User: The target is the ribonucleotide reduction protein NrdI from the Bacillus cereus group.

Target sequence: MEKIDLLYDSMTGNVKRFANKFTEFSFNTKPIKSISKIENEFILLTYTTGIAQIPPTTKEFLETHKSLLPEMCLGVVSSGNRNWGDNFAASGDKIEAEYHIRLLHKIEMAGSKKDVDIITQKVNIICSNNPFHKFNEPSTNMFPRKIDTILS

Starting binder: MSEEERERKKRRVRELLAQIDEASRELDRLSASGDRSPAVIERKRELRIRRVKYINDAIDLLEMLEASQ

Co-folded model of the target and the binder:
């Protein structure tokens, strides 16, 4: 099974700290500035700047790799501040509209364990036979996954 | 939503999960073959795009099912 990258863009460290909450999983976590070539399927973690704006560095990355996004980008997670109301983490909405990349989840600032759990659950759909979730998730031997409950 | 609609969406999600798994297994088989020909590269690209569509459809349906509980 091919590995999935967690590629992050971070200005103040919030998104980097969130990305590092996944180090207990078998993801390859890298900053987008270190990426010259897309070699693996990935999830993009980014932030919101200005009023609901996509960070220039994130936009440059998306434009540089635009032709590979349909096959390699599994989704985006955007960070924001709830004080912006309807503009909360809206860079993710704009990325979804412009690049046709699914917005998987919005987080506030550096996020929480619950945010990790939600994203991991969506990744489990992606990696239905991936040993990774057996390693770091409540096992089917102890607790059913949320998806199993929804389908029961 | 109605119980009939809910069960129909659950069946569709199960079908999508099977299609995602099938595409993933084919991608693994192609990667393990070591074949780097343009035909195999294009086949893997087509499989990845299709798999992403199945994933998005499954997430959509699961969110609808969750919201209706």
């Amino acid at each position: 099974m091919e590995k999935i990258d967690l590629l992050y863009d971070s200005m103040t460290g919030n998104v980097k700290r969130f990305a590092n909450k996944f180090t207990e999983f078998s993801f390859n976590t890298k900053p987008i500035k270190s990426i010259s070539k897309i070699e693996n399927e990935f999830i993009l973690l980014t932030y919101t700047t200005g009023i609901a704006q996509i960070p220039p560095t994130t936009k440059e990355f998306l434009e540089t790799h635009k032709s590979l996004l349909p096959e390699m980008c599994l989704g985006v997670v955007s960070s924001g501040n709830r004080n912006w109301g309807d503009n909360f983490a809206a860079s993710g909405d704009k990325i979804e509209a412009e690049y046709h990349i699914r917005l998987l989840h919005k987080i506030e600032m550096a996020g929480s364990k619950k945010d990790v759990d939600i994203i991991t659950q969506k990744v489990n759909i992606i990696c239905s036979n991936n040993p990774f979730h057996k390693f770091n998730e409540p096992s089917t031997n102890m607790f059913p996954r949320k998806i199993d409950t929804i389908l029961s | 939503m109605s119980e009939e609609e809910r069960e129909r969406k659950k069946r569709r999600v199960r079908e999508l999960l099977a299609q995602i798994d099938e595409a993933s297994r084919e991608l693994d088989r192609l990667s393990a073959s070591g074949d780097r020909s343009p035909a195999v590269i294009e086949r893997k690209r087509e499989l990845r795009i299709r798999r992403v569509k199945y994933i998005n459809d499954a997430i959509d349906l699961l969110e609808m099912l969750e919201a209706s509980q």

Reply: All structures and binding outcomes here are computed predictions, not measurements.

User: The binder's Asp60 forms a salt bridge with target Arg102. Tell me what threonine in its place does to affinity.

Reply: Raises it, by prediction. Thr60 hydrogen bonds to Arg102, so a neutral polar partner apparently suffices, though that alone doesn't explain the gain. This becomes the best design so far, the basis for substitutions and comparisons.

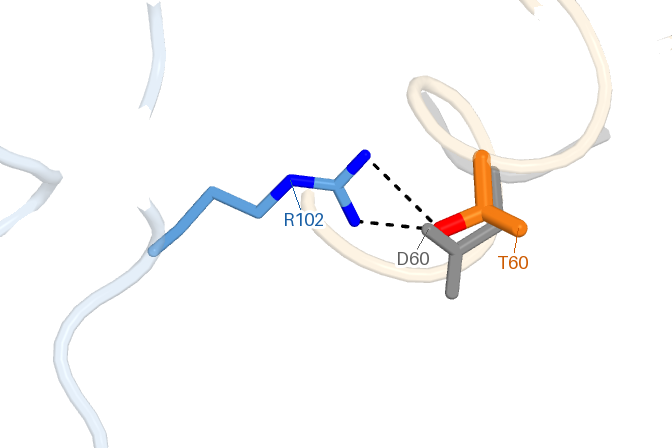
Threonine in place of Asp60 beside target Arg102, with the old side chain gray, the new orange and target residues blue. The close-ups each come from a single predicted structure, whose polar contacts are dashed; only those that persist from model to model count as bonds in the text.

User: What's the verdict on glutamine in place of Arg51 and valine in place of Asn56? Arg51 pairs with target Glu41 and hydrogen bonds to target Ile126's backbone; Asn56 contacts target Arg102.

Reply: Unfavourable, with much weaker predicted binding. The mutant has no reliable placement on the target. Lost polar contacts may be responsible, but the pair doesn't separate the two effects.

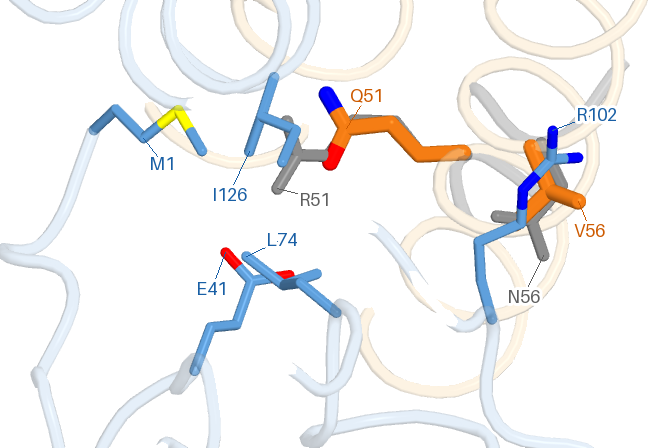
Glutamine and valine in place of Arg51 and Asn56, overlaid on the earlier pose near target Glu41, Arg102 and Ile126.

User: Is binding gained or reduced with valine in place of Lys10 and asparagine in place of Arg48? Lys10 touches target Leu151 and Ser152; Arg48 pairs with target Glu2 and lies against Glu41, Glu71 and Met72.

Reply: Greatly reduced, in the prediction, with no convincing bound arrangement. Removing a positive charge from among the target's glutamates is a plausible cause, though either substitution could contribute.

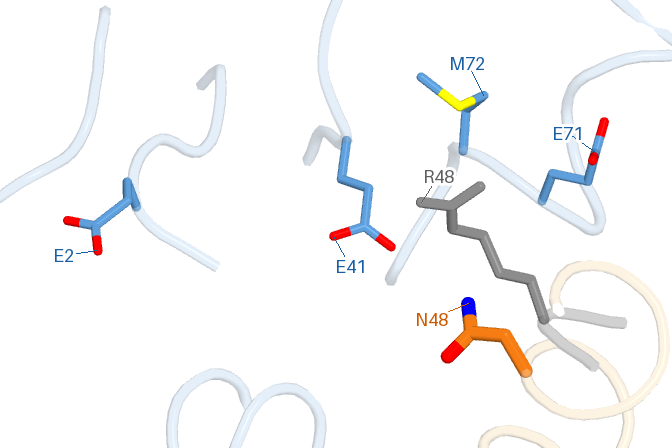
Asparagine in place of Arg48, with target Glu2, Glu41, Glu71 and Met72.

User: Lysine in place of Leu17, threonine in place of Ile49: good idea or bad idea? Leu17 rests against target Ile147, and Ile49 against target Pro70 and Glu71.

Reply: Bad idea; predicted binding drops. Lys17 only grazes target Ile125, Thr49 hardly reaches the old partners, and binder Leu62 loses target Ile147 and Ile150. Binder Arg48 gains a salt bridge to target Glu71, but poorer hydrophobic packing probably outweighs it.

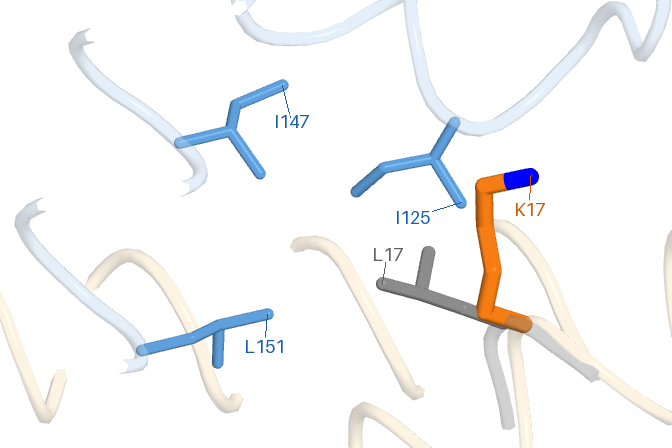
Lysine in place of Leu17, with target Ile125, Ile147 and Leu151.

User: Good or bad for binding: glutamine alone in place of Arg51, the partner of target Glu41 and Ile126?

Reply: Very bad, as modelled. Gln51 hydrogen bonds to target Arg102 instead, and the binder shifts, its Arg45 and Arg48 losing contact with target Glu71. The Glu41 salt bridge, which neutral glutamine cannot make, likely holds the binder in register.

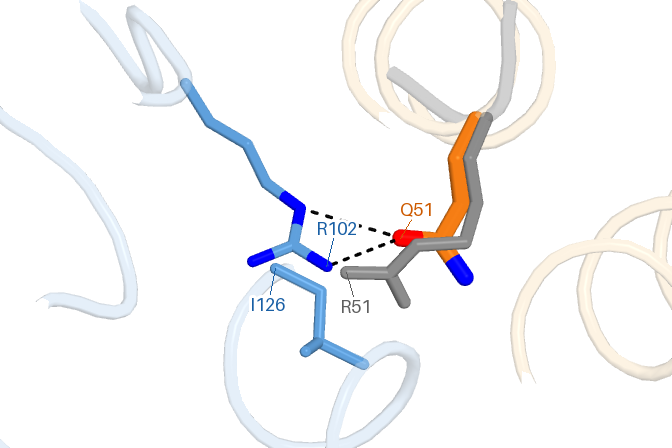
Glutamine in place of Arg51 near target Arg102 and Ile126, with the old binder overlaid on the new pose.

User: Rate isoleucine in place of Arg45, which lies against target Glu71 and forms a salt bridge with it.

Reply: Very harmful to predicted binding. No dependable complex emerges, presumably because isoleucine has neither the reach nor the charge to engage that glutamate.

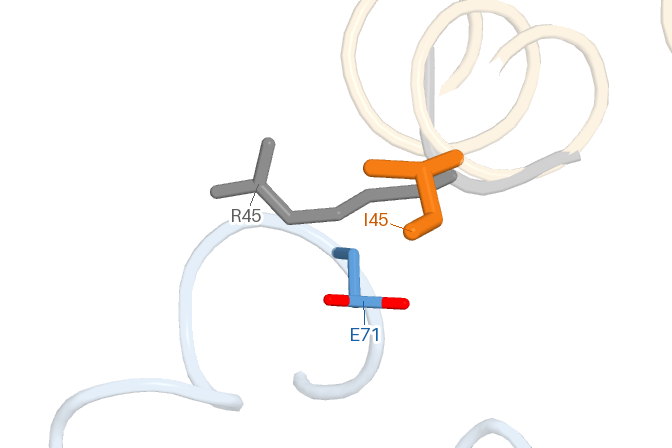
Isoleucine in place of Arg45, overlaid on the earlier pose beside target Glu71.

User: Binder Leu62 nestles among target Ile125, Ile147, Ile150 and Leu151. Tell me what arginine in its place does to affinity.

Reply: Lowers it, by prediction. Arg62 keeps the isoleucine contacts and hydrogen bonds to target Gln121's backbone, but loses Leu151. Putting a charge in this greasy patch probably costs more than the bond returns.

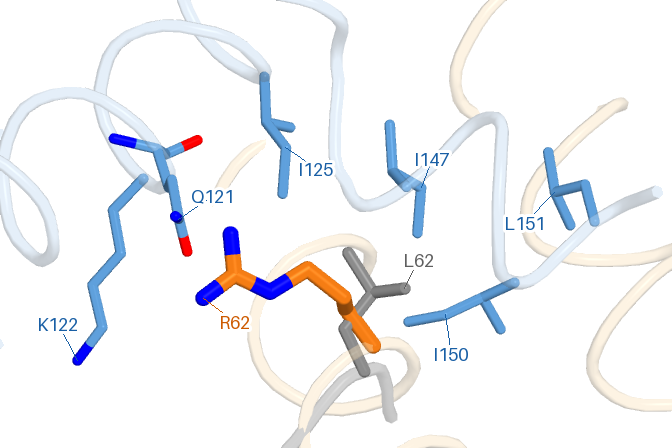
Arginine in place of Leu62, with target Gln121, Ile125, Ile147, Ile150 and Leu151.

User: What's the verdict on asparagine in place of both Asp21 and Arg48? Asp21 touches target Asn129, while Arg48 sits among the target's glutamates.

Reply: Unfavourable: computed binding is far weaker, and the binder's position is uncertain. Both mutants carrying Asn48 fare poorly, which casts suspicion on it without isolating it.

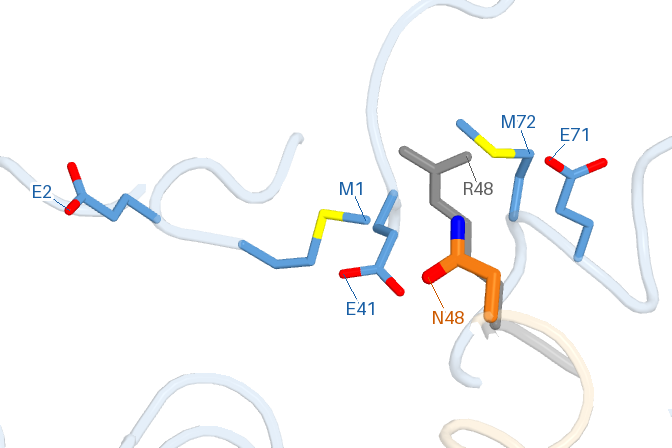
Asparagine in place of Arg48, with target Met1, Glu2, Glu41, Glu71 and Met72.

User: Is binding gained or reduced with only asparagine in place of Arg48, the salt bridge partner of target Glu2?

Reply: Sharply reduced, as predicted here, again without a settled pose. This substitution is enough by itself, likely because short, neutral asparagine cannot complement the acidic patch. Its earlier companions, Val10 and Asn21, remain unjudged.

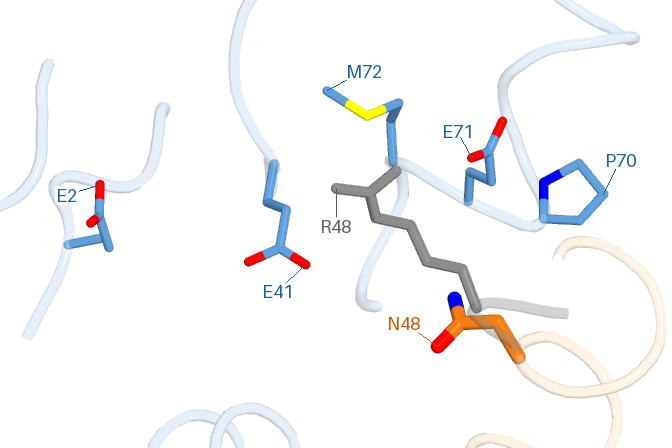
Asparagine in place of Arg48, with target Glu2, Glu41, Pro70, Glu71 and Met72.

User: Leucine in place of both Lys10 and Asp28: good idea or bad idea? They hydrogen bond to the target's backbone at Ser152 and Met1, respectively.

Reply: Bad idea; modelled binding drops. Leu10 meets target Ile150 and Leu151, and Leu28 meets target Pro131 and Phe132. The new nonpolar contacts seem not to repay the hydrogen bonds lost at the target's chain ends.

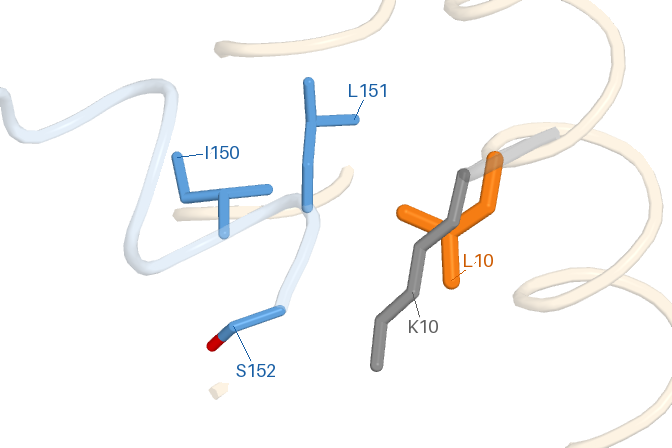
Leucine in place of Lys10, with target Ile150, Leu151 and Ser152.

User: Good or bad for binding: histidine in place of Arg51, which links target Glu41 and Ile126?

Reply: Bad, by a wide predicted margin, with no trustworthy placement. Histidine is shorter and mostly uncharged, so like glutamine it probably cannot replace the salt bridge.

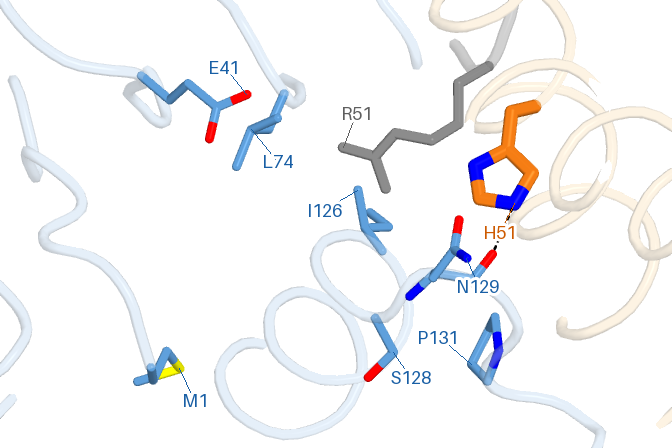
Histidine in place of Arg51, with target Glu41, Leu74 and Ile126.

User: Rate isoleucine in place of Arg6 with aspartate in place of Asn56. Arg6 has no lasting target contact; Asn56 lies against target Arg102 and hydrogen bonds to it through its own backbone.

Reply: Strongly harmful, the prediction says. Ile6 stays unengaged, while Asp56 keeps the old contacts and adds a salt bridge to Arg102. However, binder Leu17 loses target Ile147, and binder Glu66 loses target Lys146. Those distant losses may explain the drop, but neither substitution can be singled out.

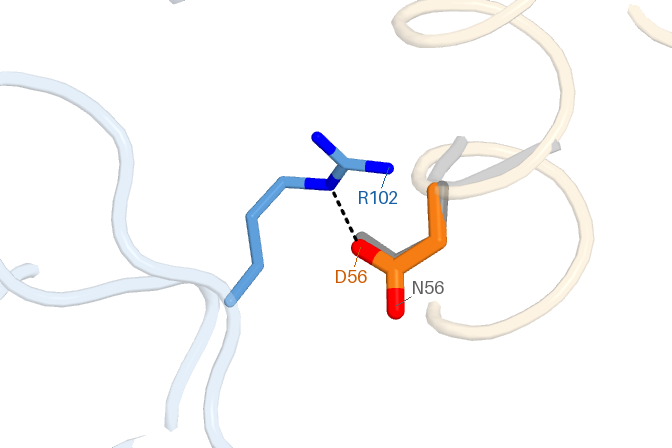
Aspartate in place of Asn56, beside target Arg102.

User: Tell me what valine in place of Arg48 and alanine in place of Ile59 do to affinity. Arg48 occupies the target's acidic patch; Ile59 touches target Arg102 and Ile125.

Reply: They lower predicted affinity steeply, leaving no clear binding mode. Losing Arg48 could suffice, as with asparagine, though the small alanine may also sacrifice packing.

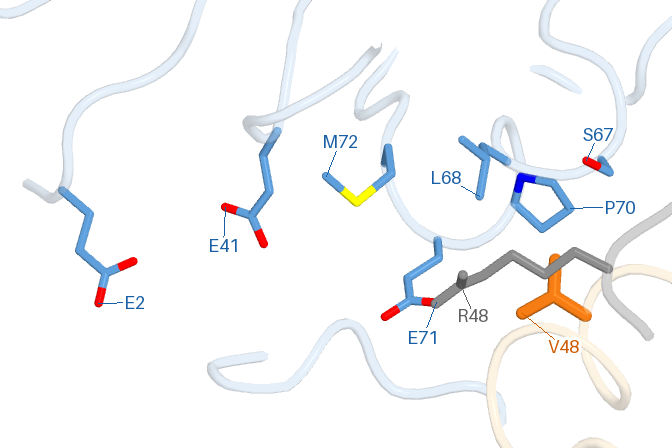
Valine in place of Arg48, with target Glu2, Glu41, Glu71 and Met72.

User: What's the verdict on glutamate in place of Arg14, which hydrogen bonds to target Leu151's backbone?

Reply: Neutral. Predicted binding is about the same. Glu14 merely brushes Leu151, suggesting that the hydrogen bond contributes little. The best design so far keeps Arg14.

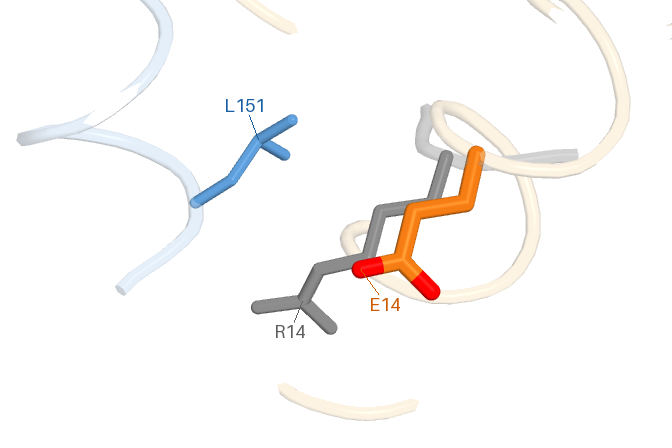
Glutamate in place of Arg14, beside target Leu151.

User: Is binding gained or reduced with glutamate in place of Asn56, the neighbour of target Arg102?

Reply: Heavily reduced, in the model. Glu56 forms a salt bridge with Arg102, but the backbone hydrogen bond and packing disappear, and the binder sits differently. Together with the aspartate mutant, this suggests that an acid suits this position poorly, even when it finds a partner.

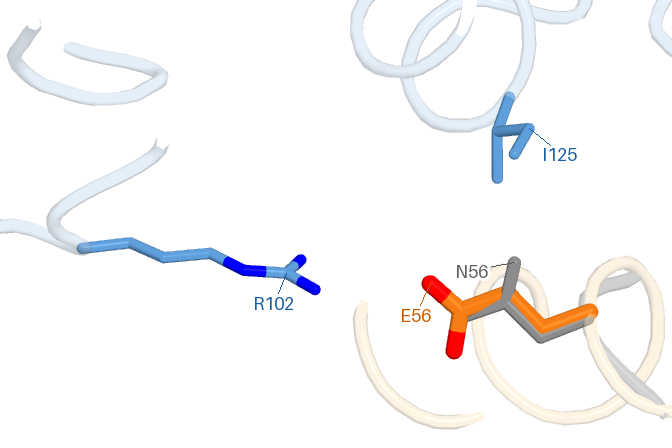
Glutamate in place of Asn56 near target Arg102 and Ile125, with the old binder overlaid on the new pose.

User: Asparagine in place of Ser24, valine in place of Ile55: good idea or bad idea? Ser24 skims target Met1, and Ile55 rests on target Ile126.

Reply: Good idea, predicted affinity rises. Asn24 hydrogen bonds to target Ile126's backbone and touches His133, while Val55 contacts target Ile125 and Ile126. Binder Ile20 also reaches Ile126, although binder Arg51 loses its hydrogen bond there, and the salt bridge to target Glu71 passes from binder Arg45 to Arg48. A closer fit around Ile126 is the likely reason, with credit going to the pair. Both join Thr60 in the best design so far.

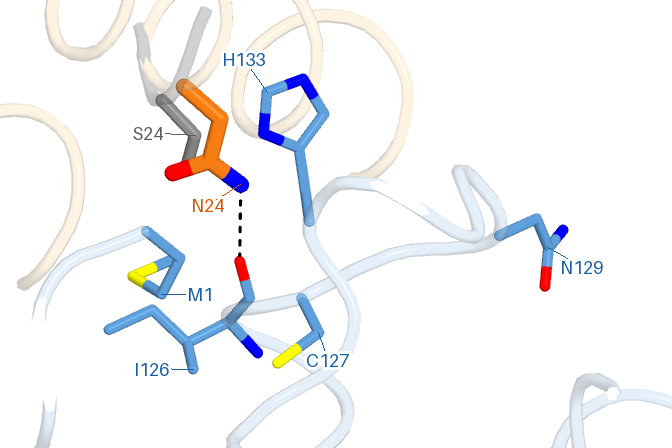
Asparagine in place of Ser24, with target Met1, Ile126 and His133.

User: Good or bad for binding: tyrosine in place of Arg45 and methionine in place of Ala58? Arg45 still leans on target Glu71; Ala58 just reaches target Ile125.

Reply: Very bad, by prediction, and the complex is poorly defined. As with isoleucine, losing the charge near Glu71 may hurt, and methionine could also crowd the interface.

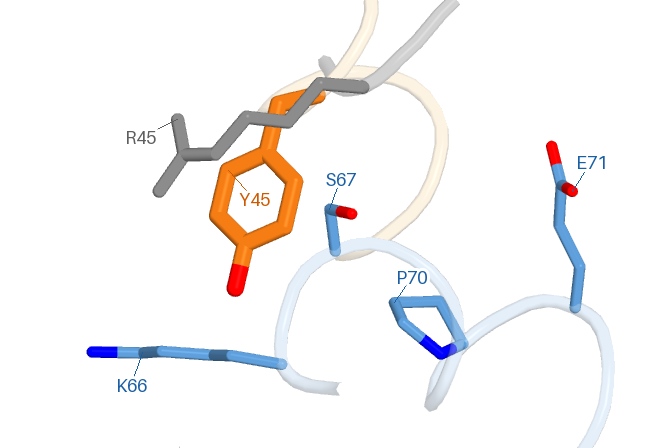
Tyrosine in place of Arg45, with target Lys66, Ser67, Pro70 and Glu71.

User: Rate phenylalanine in place of Ile59, now lying against target Arg102 and Lys122.

Reply: Severely harmful to expected binding. Phe59 keeps those contacts and adds target Ile125, but binder Ile20, Val55 and Leu62 lose target Ile126, Ile125 and Ile150, respectively. The bulky ring probably props the surfaces apart.

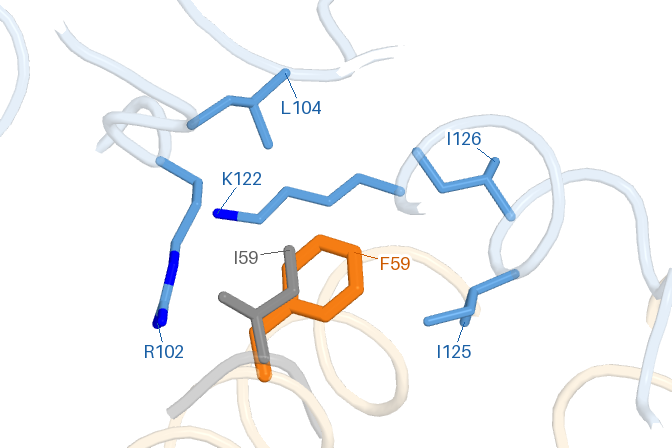
Phenylalanine in place of Ile59, with target Arg102, Lys122, Ile125 and Ile126.

User: Tell me what arginine in place of Ile49 and aspartate in place of Glu63 do to affinity. Ile49 touches target Pro70 and Glu71; Glu63 forms salt bridges with target Arg102 and Lys122.

Reply: They lower computed affinity greatly. Both positions keep their partners, and binder Arg49 and Arg45 gain salt bridges to target Glu71, while binder Asn56 loses its backbone hydrogen bond to target Arg102. That loss may matter, but the contacts don't readily explain so large a drop.

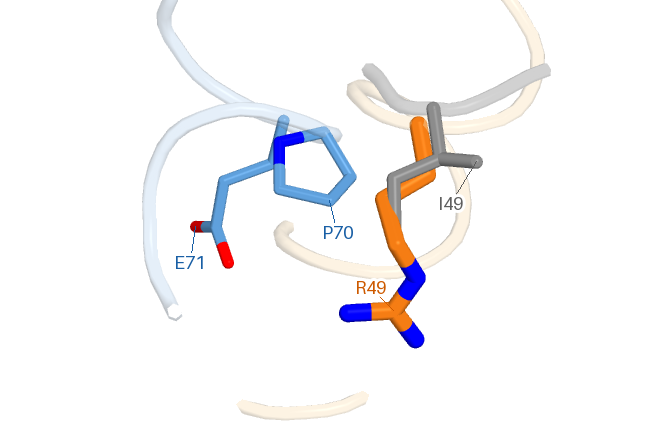
Arginine in place of Ile49, with target Pro70 and Glu71.

User: Which design is best overall?

Reply: The one with asparagine in place of Ser24, valine in place of Ile55 and threonine in place of Asp60. It is predicted to bind far better than the start, with a confidently modelled interface.

Its sequence: MSEEERERKKRRVRELLAQIDEANRELDRLSASGDRSPAVIERKRELRIRRVKYVNDAITLLEMLEASQ

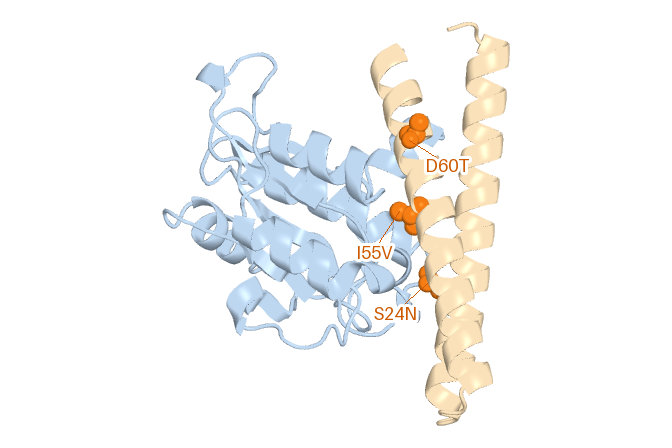
The final complex, with the target pale blue, the binder pale orange and side chains that differ from the start as orange spheres.

User: What does this target want from a binder?

Reply: The predictions favour long, positive side chains at binder positions 45, 48 and 51, facing the acidic surface around target Glu41 and Glu71. Each single replacement of these arginines is very costly.

They also favour aliphatic side chains of moderate size: binder Leu17 and Leu62 against the target's Ile147 and Ile150 patch, binder Ile49 by target Pro70, and binder Ile59 by target Arg102 and Lys122. Binder Asn24 and Val55 together suit the region around target Ile126. Beside target Arg102, neutral polar Asn56 and Thr60 are preferred on the binder, which also retains Glu63 and Glu66 for salt bridges.

They argue against a positive charge at binder position 62, a bulky ring at 59 and an acid at 56. Avoid judging a substitution by the salt bridge or contact it adds, since predicted binding often falls when existing contacts are lost in exchange.